The target was a DUF4248 domain-containing protein from the FCB group of bacteria, and the sequence used may represent just one domain.

Target sequence: MIGEINQGNLHLLLPSKVSWLASMLVEYKGLSIVDAIKKVYASNLYKKLKIESTKTWHLGPVALYQELESELT

Starting binder, a 120-residue nanobody: QLQLQESGPGLVKPSETLSLTCTVSGGSVSSRDDAWGWIRQPPGKGLEWIGHILSSRIPLYNPSLENRVTISVDTSKNQFSLKLSSVTAADTAVYYCARISKYEHFSLHRGQGTLVTVSS

Folding the sequences together gives this model.
Amino acid sequence: MIGEINQGNLHLLLPSKVSWLASMLVEYKGLSIVDAIKKVYASNLYKKLKIESTKTWHLGPVALYQELESELT
Amino acid sequence: QLQLQESGPGLVKPSETLSLTCTVSGGSVSSRDDAWGWIRQPPGKGLEWIGHILSSRIPLYNPSLENRVTISVDTSKNQFSLKLSSVTAADTAVYYCARISKYEHFSLHRGQGTLVTVSS
């Protein structure tokens, strides 16, 4: 098992969160999977996610999606 | 209890394909709430994410490896696999299969790892 999450190992968790957020964009907003992935990587949410000290990686999948959705126009 | 066990050859010749299998017990590879994937650690270096697959569907791969990597699932055997083509000495590493749960997003469960050496 990976031990305590820190800035040096957070990158191992991020791709799964991207995949789940993208799948929710496909399901709820009708985007293509390619466009959904691009939108997640370009989001302000992702900029926070990749920084361990924001603790954004603690949020559950619904809370992450709600934050992502709130920044879409 | 979730258990992940890597299996496959420990020695692979350059230019050939590295092939590993992960056998899962205490969970299902077809679970919609899990990502099943592979990470590796080259000697003296940090852990590198290789790729994963969600719910036996389209995989996501590390861009630096994506043209050489295939991850696939065998639901009947409750296994998933890694194929990494055209290997070089740079692909020598300890390979771990892994599960990340959608709802246990604080941790990554991994196997004990298997050393794969790429050598002539």

Residues are numbered sequentially along each chain, not by an antibody scheme. The site on the target included a largely helical stretch from H11 to S23, a patch from W57 to P61, and the N-terminal loop. The nanobody initially met it with framework residues and its three binding loops, chiefly CDR2 and CDR3. All structures and effects on binding were computed rather than measured. Each mutant was compared with its parent, the best design up to that point.

A35K+L54Q+L60K was predicted to impair binding severely. In the parent, A35 lay against target W20, L54 against target S19 and W20, and L60 against target P15. The mutant could not be placed reliably on the target. Putting polar or charged groups into these mostly nonpolar contacts was probably costly, though no single mutation could be blamed.

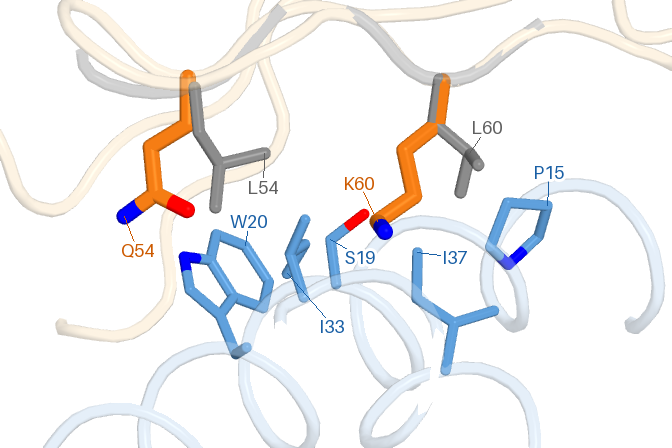
L60K and L54Q are overlaid on the parent's pose near target P15, S19 and W20, with old side chains gray, new ones orange and target residues blue. These views use one predicted model apiece and draw its polar contacts as dashes; the description keeps to bonds found in a majority of the models.

R32N+H52G+L108F had lower predicted affinity. Binder H52 had rested on target P15 and S16 and hydrogen-bonded to S19, whereas R32 and L108 made only marginal contact. Removing the histidine side chain was a plausible cause, but the mutant gave no dependable structure to check.

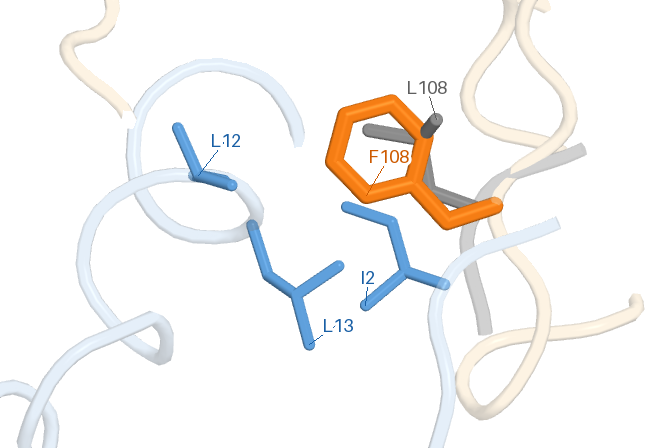
L108F is shown with target I2, L12 and L13.

With L108D alone, predicted affinity fell sharply. This CDR3 leucine had only grazed target M1, I2, L12 and L13, but all have hydrophobic side chains. Although the mutant's position was uncertain, such surroundings would probably offer a carboxylate little in return for shedding its water.

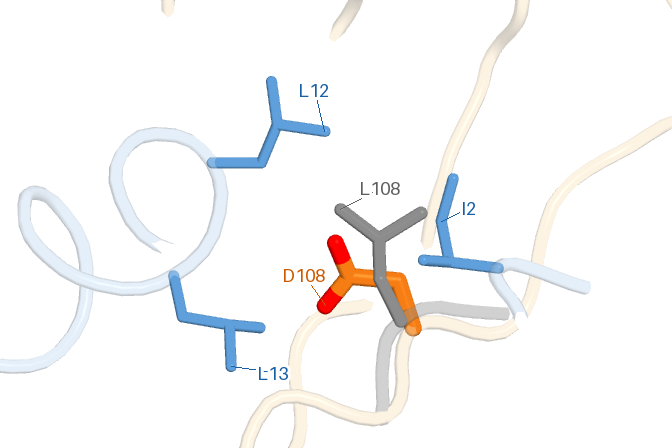
L108D is overlaid on the parent's pose beside target I2, L12 and L13.

D33L+I100L+K102Y was a poorer predicted binder. Y102 kept the lysine's contacts with target W20 and P61 and added hydrogen bonds to target K17 and the backbone of L59 and G60. However, L100 merely brushed target S16, where I100 had packed against L13, S16 and W20, and binder F106 lost target H58. Binder position 33 stayed peripheral. The losses may have outweighed the new bonds.

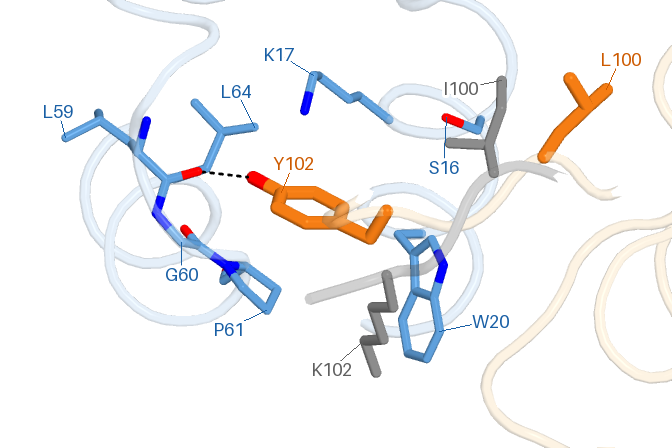
K102Y and I100L are shown with target S16, K17, W20 and L59 to P61.

F106H was expected to enhance affinity. The phenylalanine had contacted target W57 and H58, and the histidine kept W57. Nearby, the backbone of binder H105 gained a hydrogen bond to target K17, and binder S107 reached target M1. A smaller, more polar ring may have let CDR3 settle more favorably. This mutant became the parent.

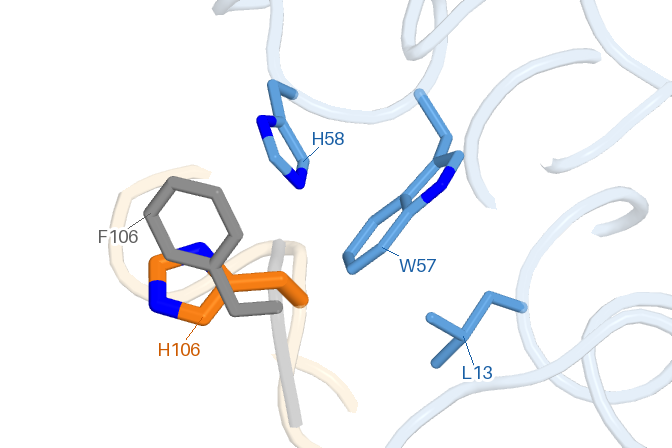
F106H is shown with target L13, W57 and H58.

L60I lowered predicted affinity. In this parent, the CDR2 leucine nestled against target P15, V18 and I37. Isoleucine only skimmed target S19 and I37, and binder I58 lost its contact with target I33. The two side chains are equal in size, so branching closer to the backbone probably spoiled the fit.

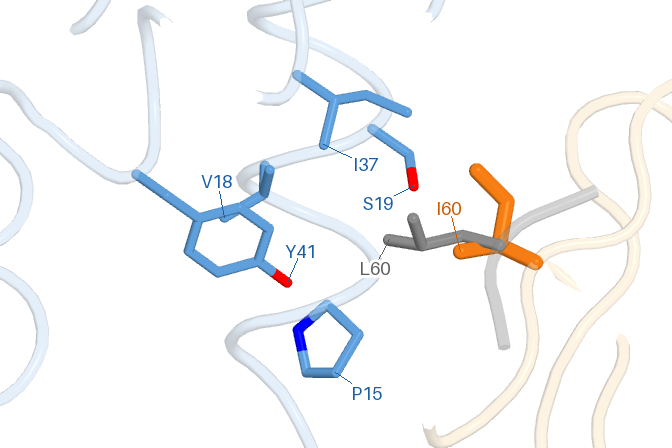
L60I is shown with target P15, V18, S19 and I37.

S101N raised predicted affinity. Both serine and asparagine made only glancing contact with target W20, so the contacts did not explain the gain. The mutation was carried forward alongside F106H.

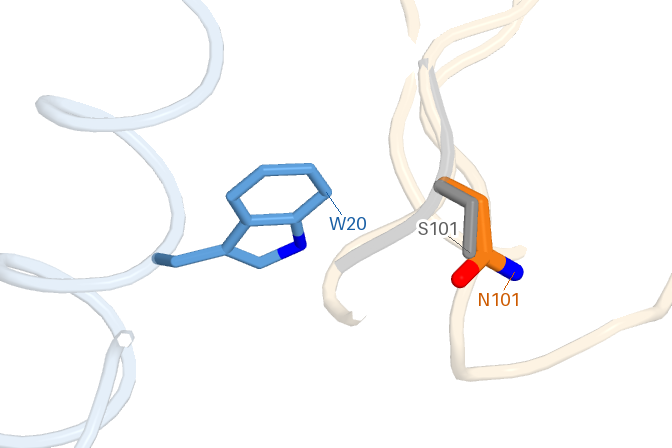
S101N is shown beside target W20.

H105Y was predicted to impair binding. The histidine had hydrogen-bonded to the backbone of target H58 and L59, while tyrosine instead packed against H58, L59 and G60. Binder H106 also lost a hydrogen bond to the target H58 backbone. In this parent, the added packing apparently did not repay the lost polar contacts.

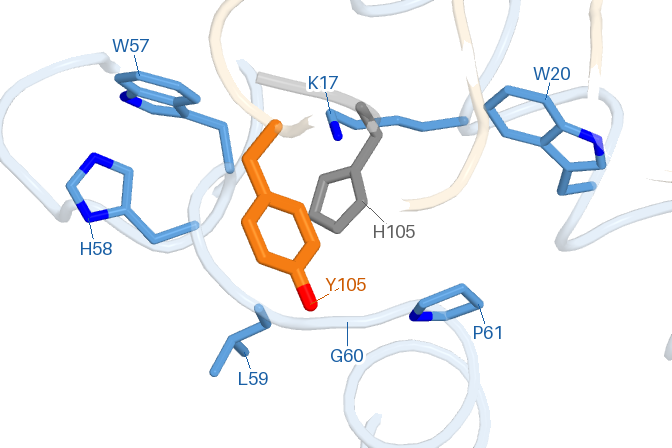
H105Y is shown with target K17, W20 and W57 to P61.

For D33S, in CDR1, predicted affinity was lower. Either side chain scarcely reached target W20. Elsewhere, binder A35 gained contact with that tryptophan, and binder H105 exchanged its hydrogen bond to the target H58 backbone for one to K17. The effect may therefore have been indirect.

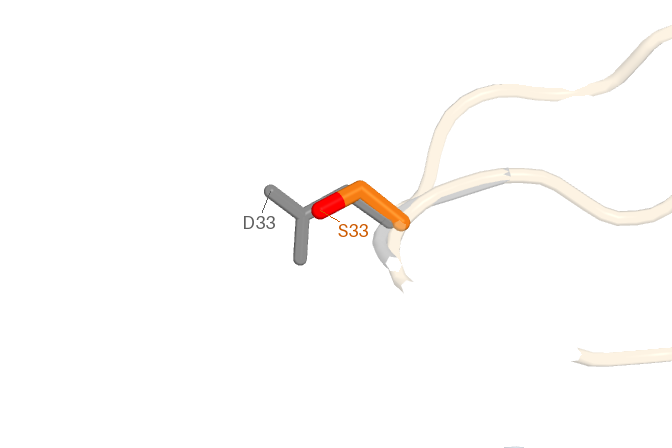
D33S is shown with no target residue close enough to draw.

N101Y was expected to reduce affinity. The asparagine's faint contact with target W20 disappeared, and tyrosine found no stable partner. So small a change in contacts left the cause unclear.

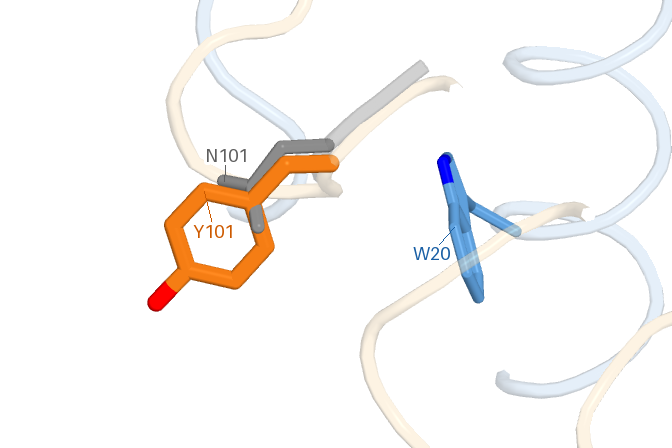
N101Y is shown beside target W20.

I100S+K102M+H105Y was a better predicted binder. S100 gave up most of the isoleucine's packing, while M102 kept the contacts with target W20 and P61 without lysine's charge. Y105 now lay against target W20, L59, G60 and P61, and its backbone hydrogen-bonded to target K17. H105Y alone had been unfavorable in the same parent, so its new neighbors may have made room for the ring beside W20, or simply offset its cost. All three mutations passed together into the new parent.

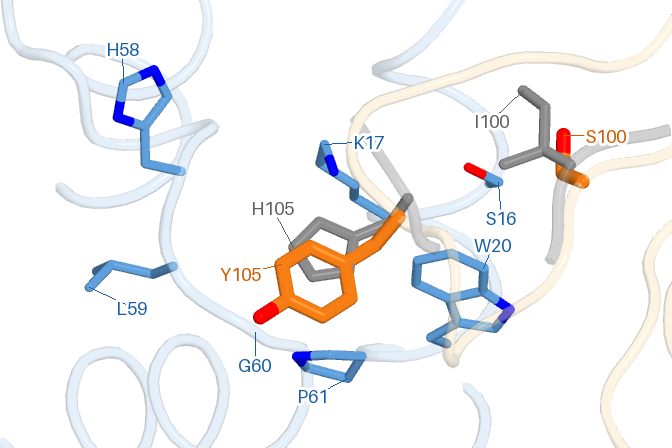
H105Y and I100S are shown with target S16, K17, W20 and H58 to P61.

With S55Y, predicted affinity fell. Neither residue at this CDR2 position touched the target consistently, but binder L54 and Y105 both lost contact with target W20. The bulky ring may have disturbed the interface from outside it.

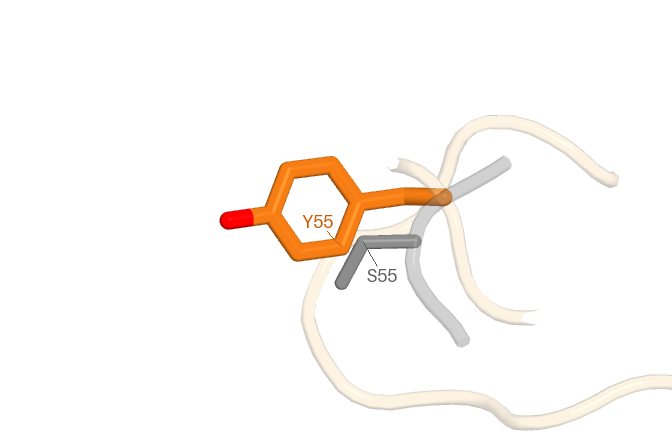
S55Y is shown with no target residue near enough to include.

L54I+Y105L+S107M was a much poorer predicted binder. I54 retained target S19 and W20, and M107 rested on target M1. L105, however, kept only target G60 among the tyrosine's partners, and binder H106 lost both its packing and its hydrogen bond with target H58. This loosening of CDR3 seemed the likeliest cause, despite a new hydrogen bond from binder S100 to target S16.

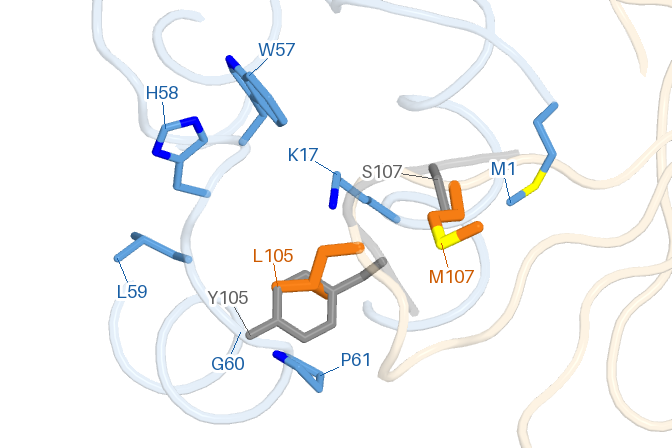
Y105L and S107M are shown with target M1, K17 and W57 to P61.

L108F, this time on its own, was predicted to impair binding. In the current parent, L108 packed against target I2, and their backbones shared a hydrogen bond. Phenylalanine reached target L12 and L13 as well as I2, but that bond was gone. Accommodating the ring may have pulled the backbones out of alignment.

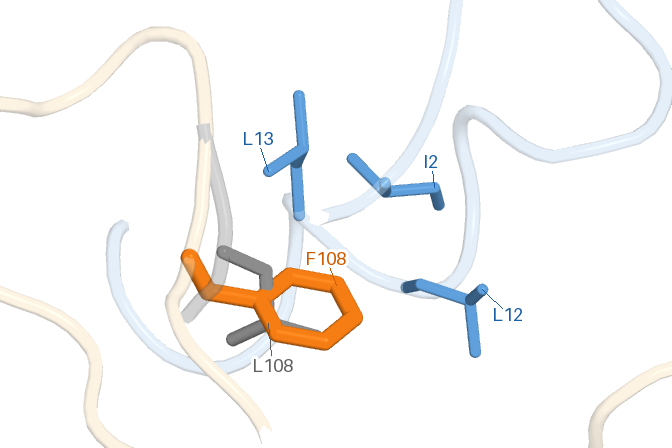
L108F is shown among target I2, L12 and L13.

M102I was expected to reduce affinity greatly. Both side chains contacted target W20 and P61, so no lost partner accounted for the drop. Flexible, unbranched methionine may have fitted this surface in a way that the stiffer, beta-branched isoleucine could not.

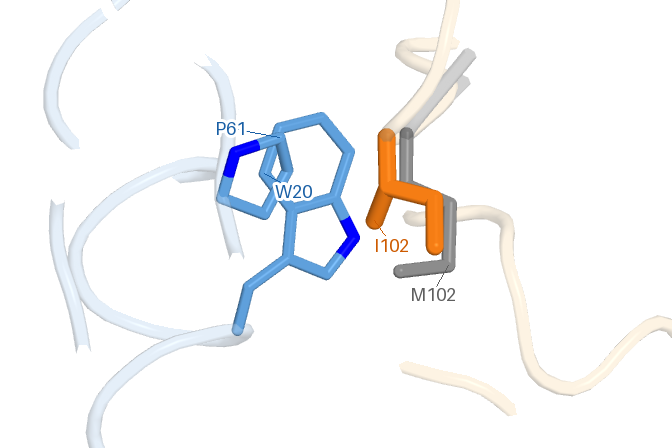
M102I is shown with target W20 and P61.

L60M had lower predicted affinity. Methionine preserved the contacts with target P15 and V18 but lost I37. Together with L60I, this suggested that the patch favored leucine's particular shape over hydrophobicity alone.

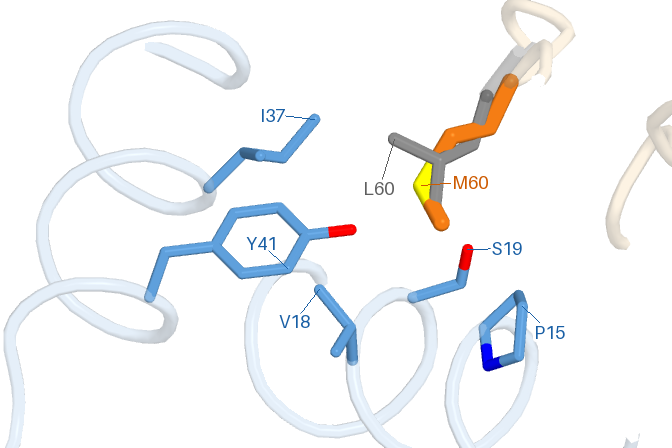
L60M is shown with target P15, V18 and I37.

With L54V+L60K+Y105R, predicted affinity fell steeply. No reliable binding geometry emerged, so the new contacts were unknown. The mutations shortened a side chain that had met target S19 and W20, put a charge where leucine had met target P15, V18 and I37, and replaced the well-packed tyrosine with another charge. Any of these could have contributed.

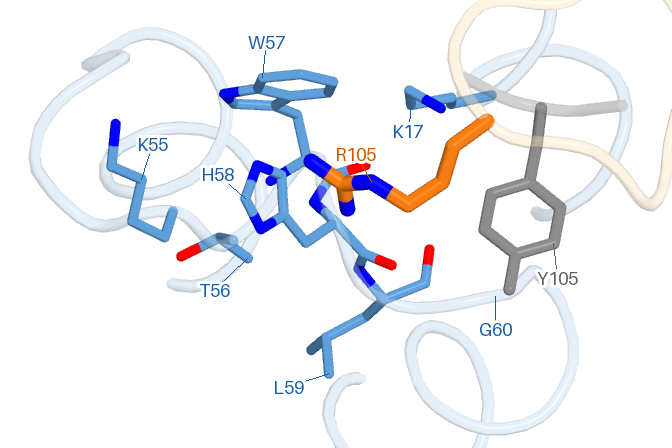
Y105R is overlaid on the parent's pose near target K17 and K55 to G60.

I58L left predicted affinity essentially unchanged. Both side chains leaned on target I33, suggesting that this contact tolerated either branching pattern. The parent was retained.

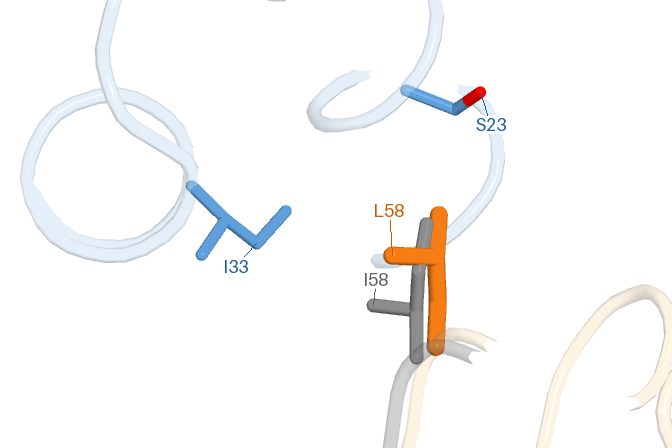
I58L is shown with target S23 and I33.

The best design overall carried I100S+S101N+K102M+H105Y+F106H, all in CDR3. It was a far better predicted binder than the starting nanobody, and its interface was modelled with moderate confidence.

Final sequence: QLQLQESGPGLVKPSETLSLTCTVSGGSVSSRDDAWGWIRQPPGKGLEWIGHILSSRIPLYNPSLENRVTISVDTSKNQFSLKLSSVTAADTAVYYCARSNMYEYHSLHRGQGTLVTVSS

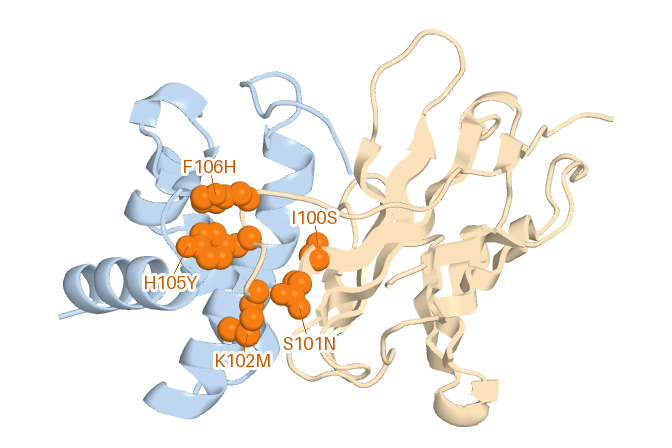
The final complex is shown with the target pale blue, the binder pale orange and the mutated side chains as orange spheres.

For this target, the predictions favored a mostly uncharged, closely fitted surface with well-placed hydrogen bonds. Along the target's helical face, binder L47, W49, H52 and L54 supplied packing, with hydrogen bonds from the L47 backbone to target H11 and from H52 to target S19. Binder position 60 did best with leucine against target P15, V18 and I37, whereas position 58 accepted isoleucine or leucine.

In CDR3, the predictions favored methionine at 102 and tyrosine at 105 against target W20 and P61, in combination with a small serine at 100. They also preferred histidine at 106 beside target W57 and H58, and leucine at 108, bonded backbone to backbone with target I2. Binder D33 and N101 were favored despite little direct contact. The changes to avoid were beta-branching at binder positions 60 and 102, aspartate or phenylalanine at 108, tyrosine at 55 or 101 and, on the evidence of combined mutants only, new charges at 35, 60 or 105.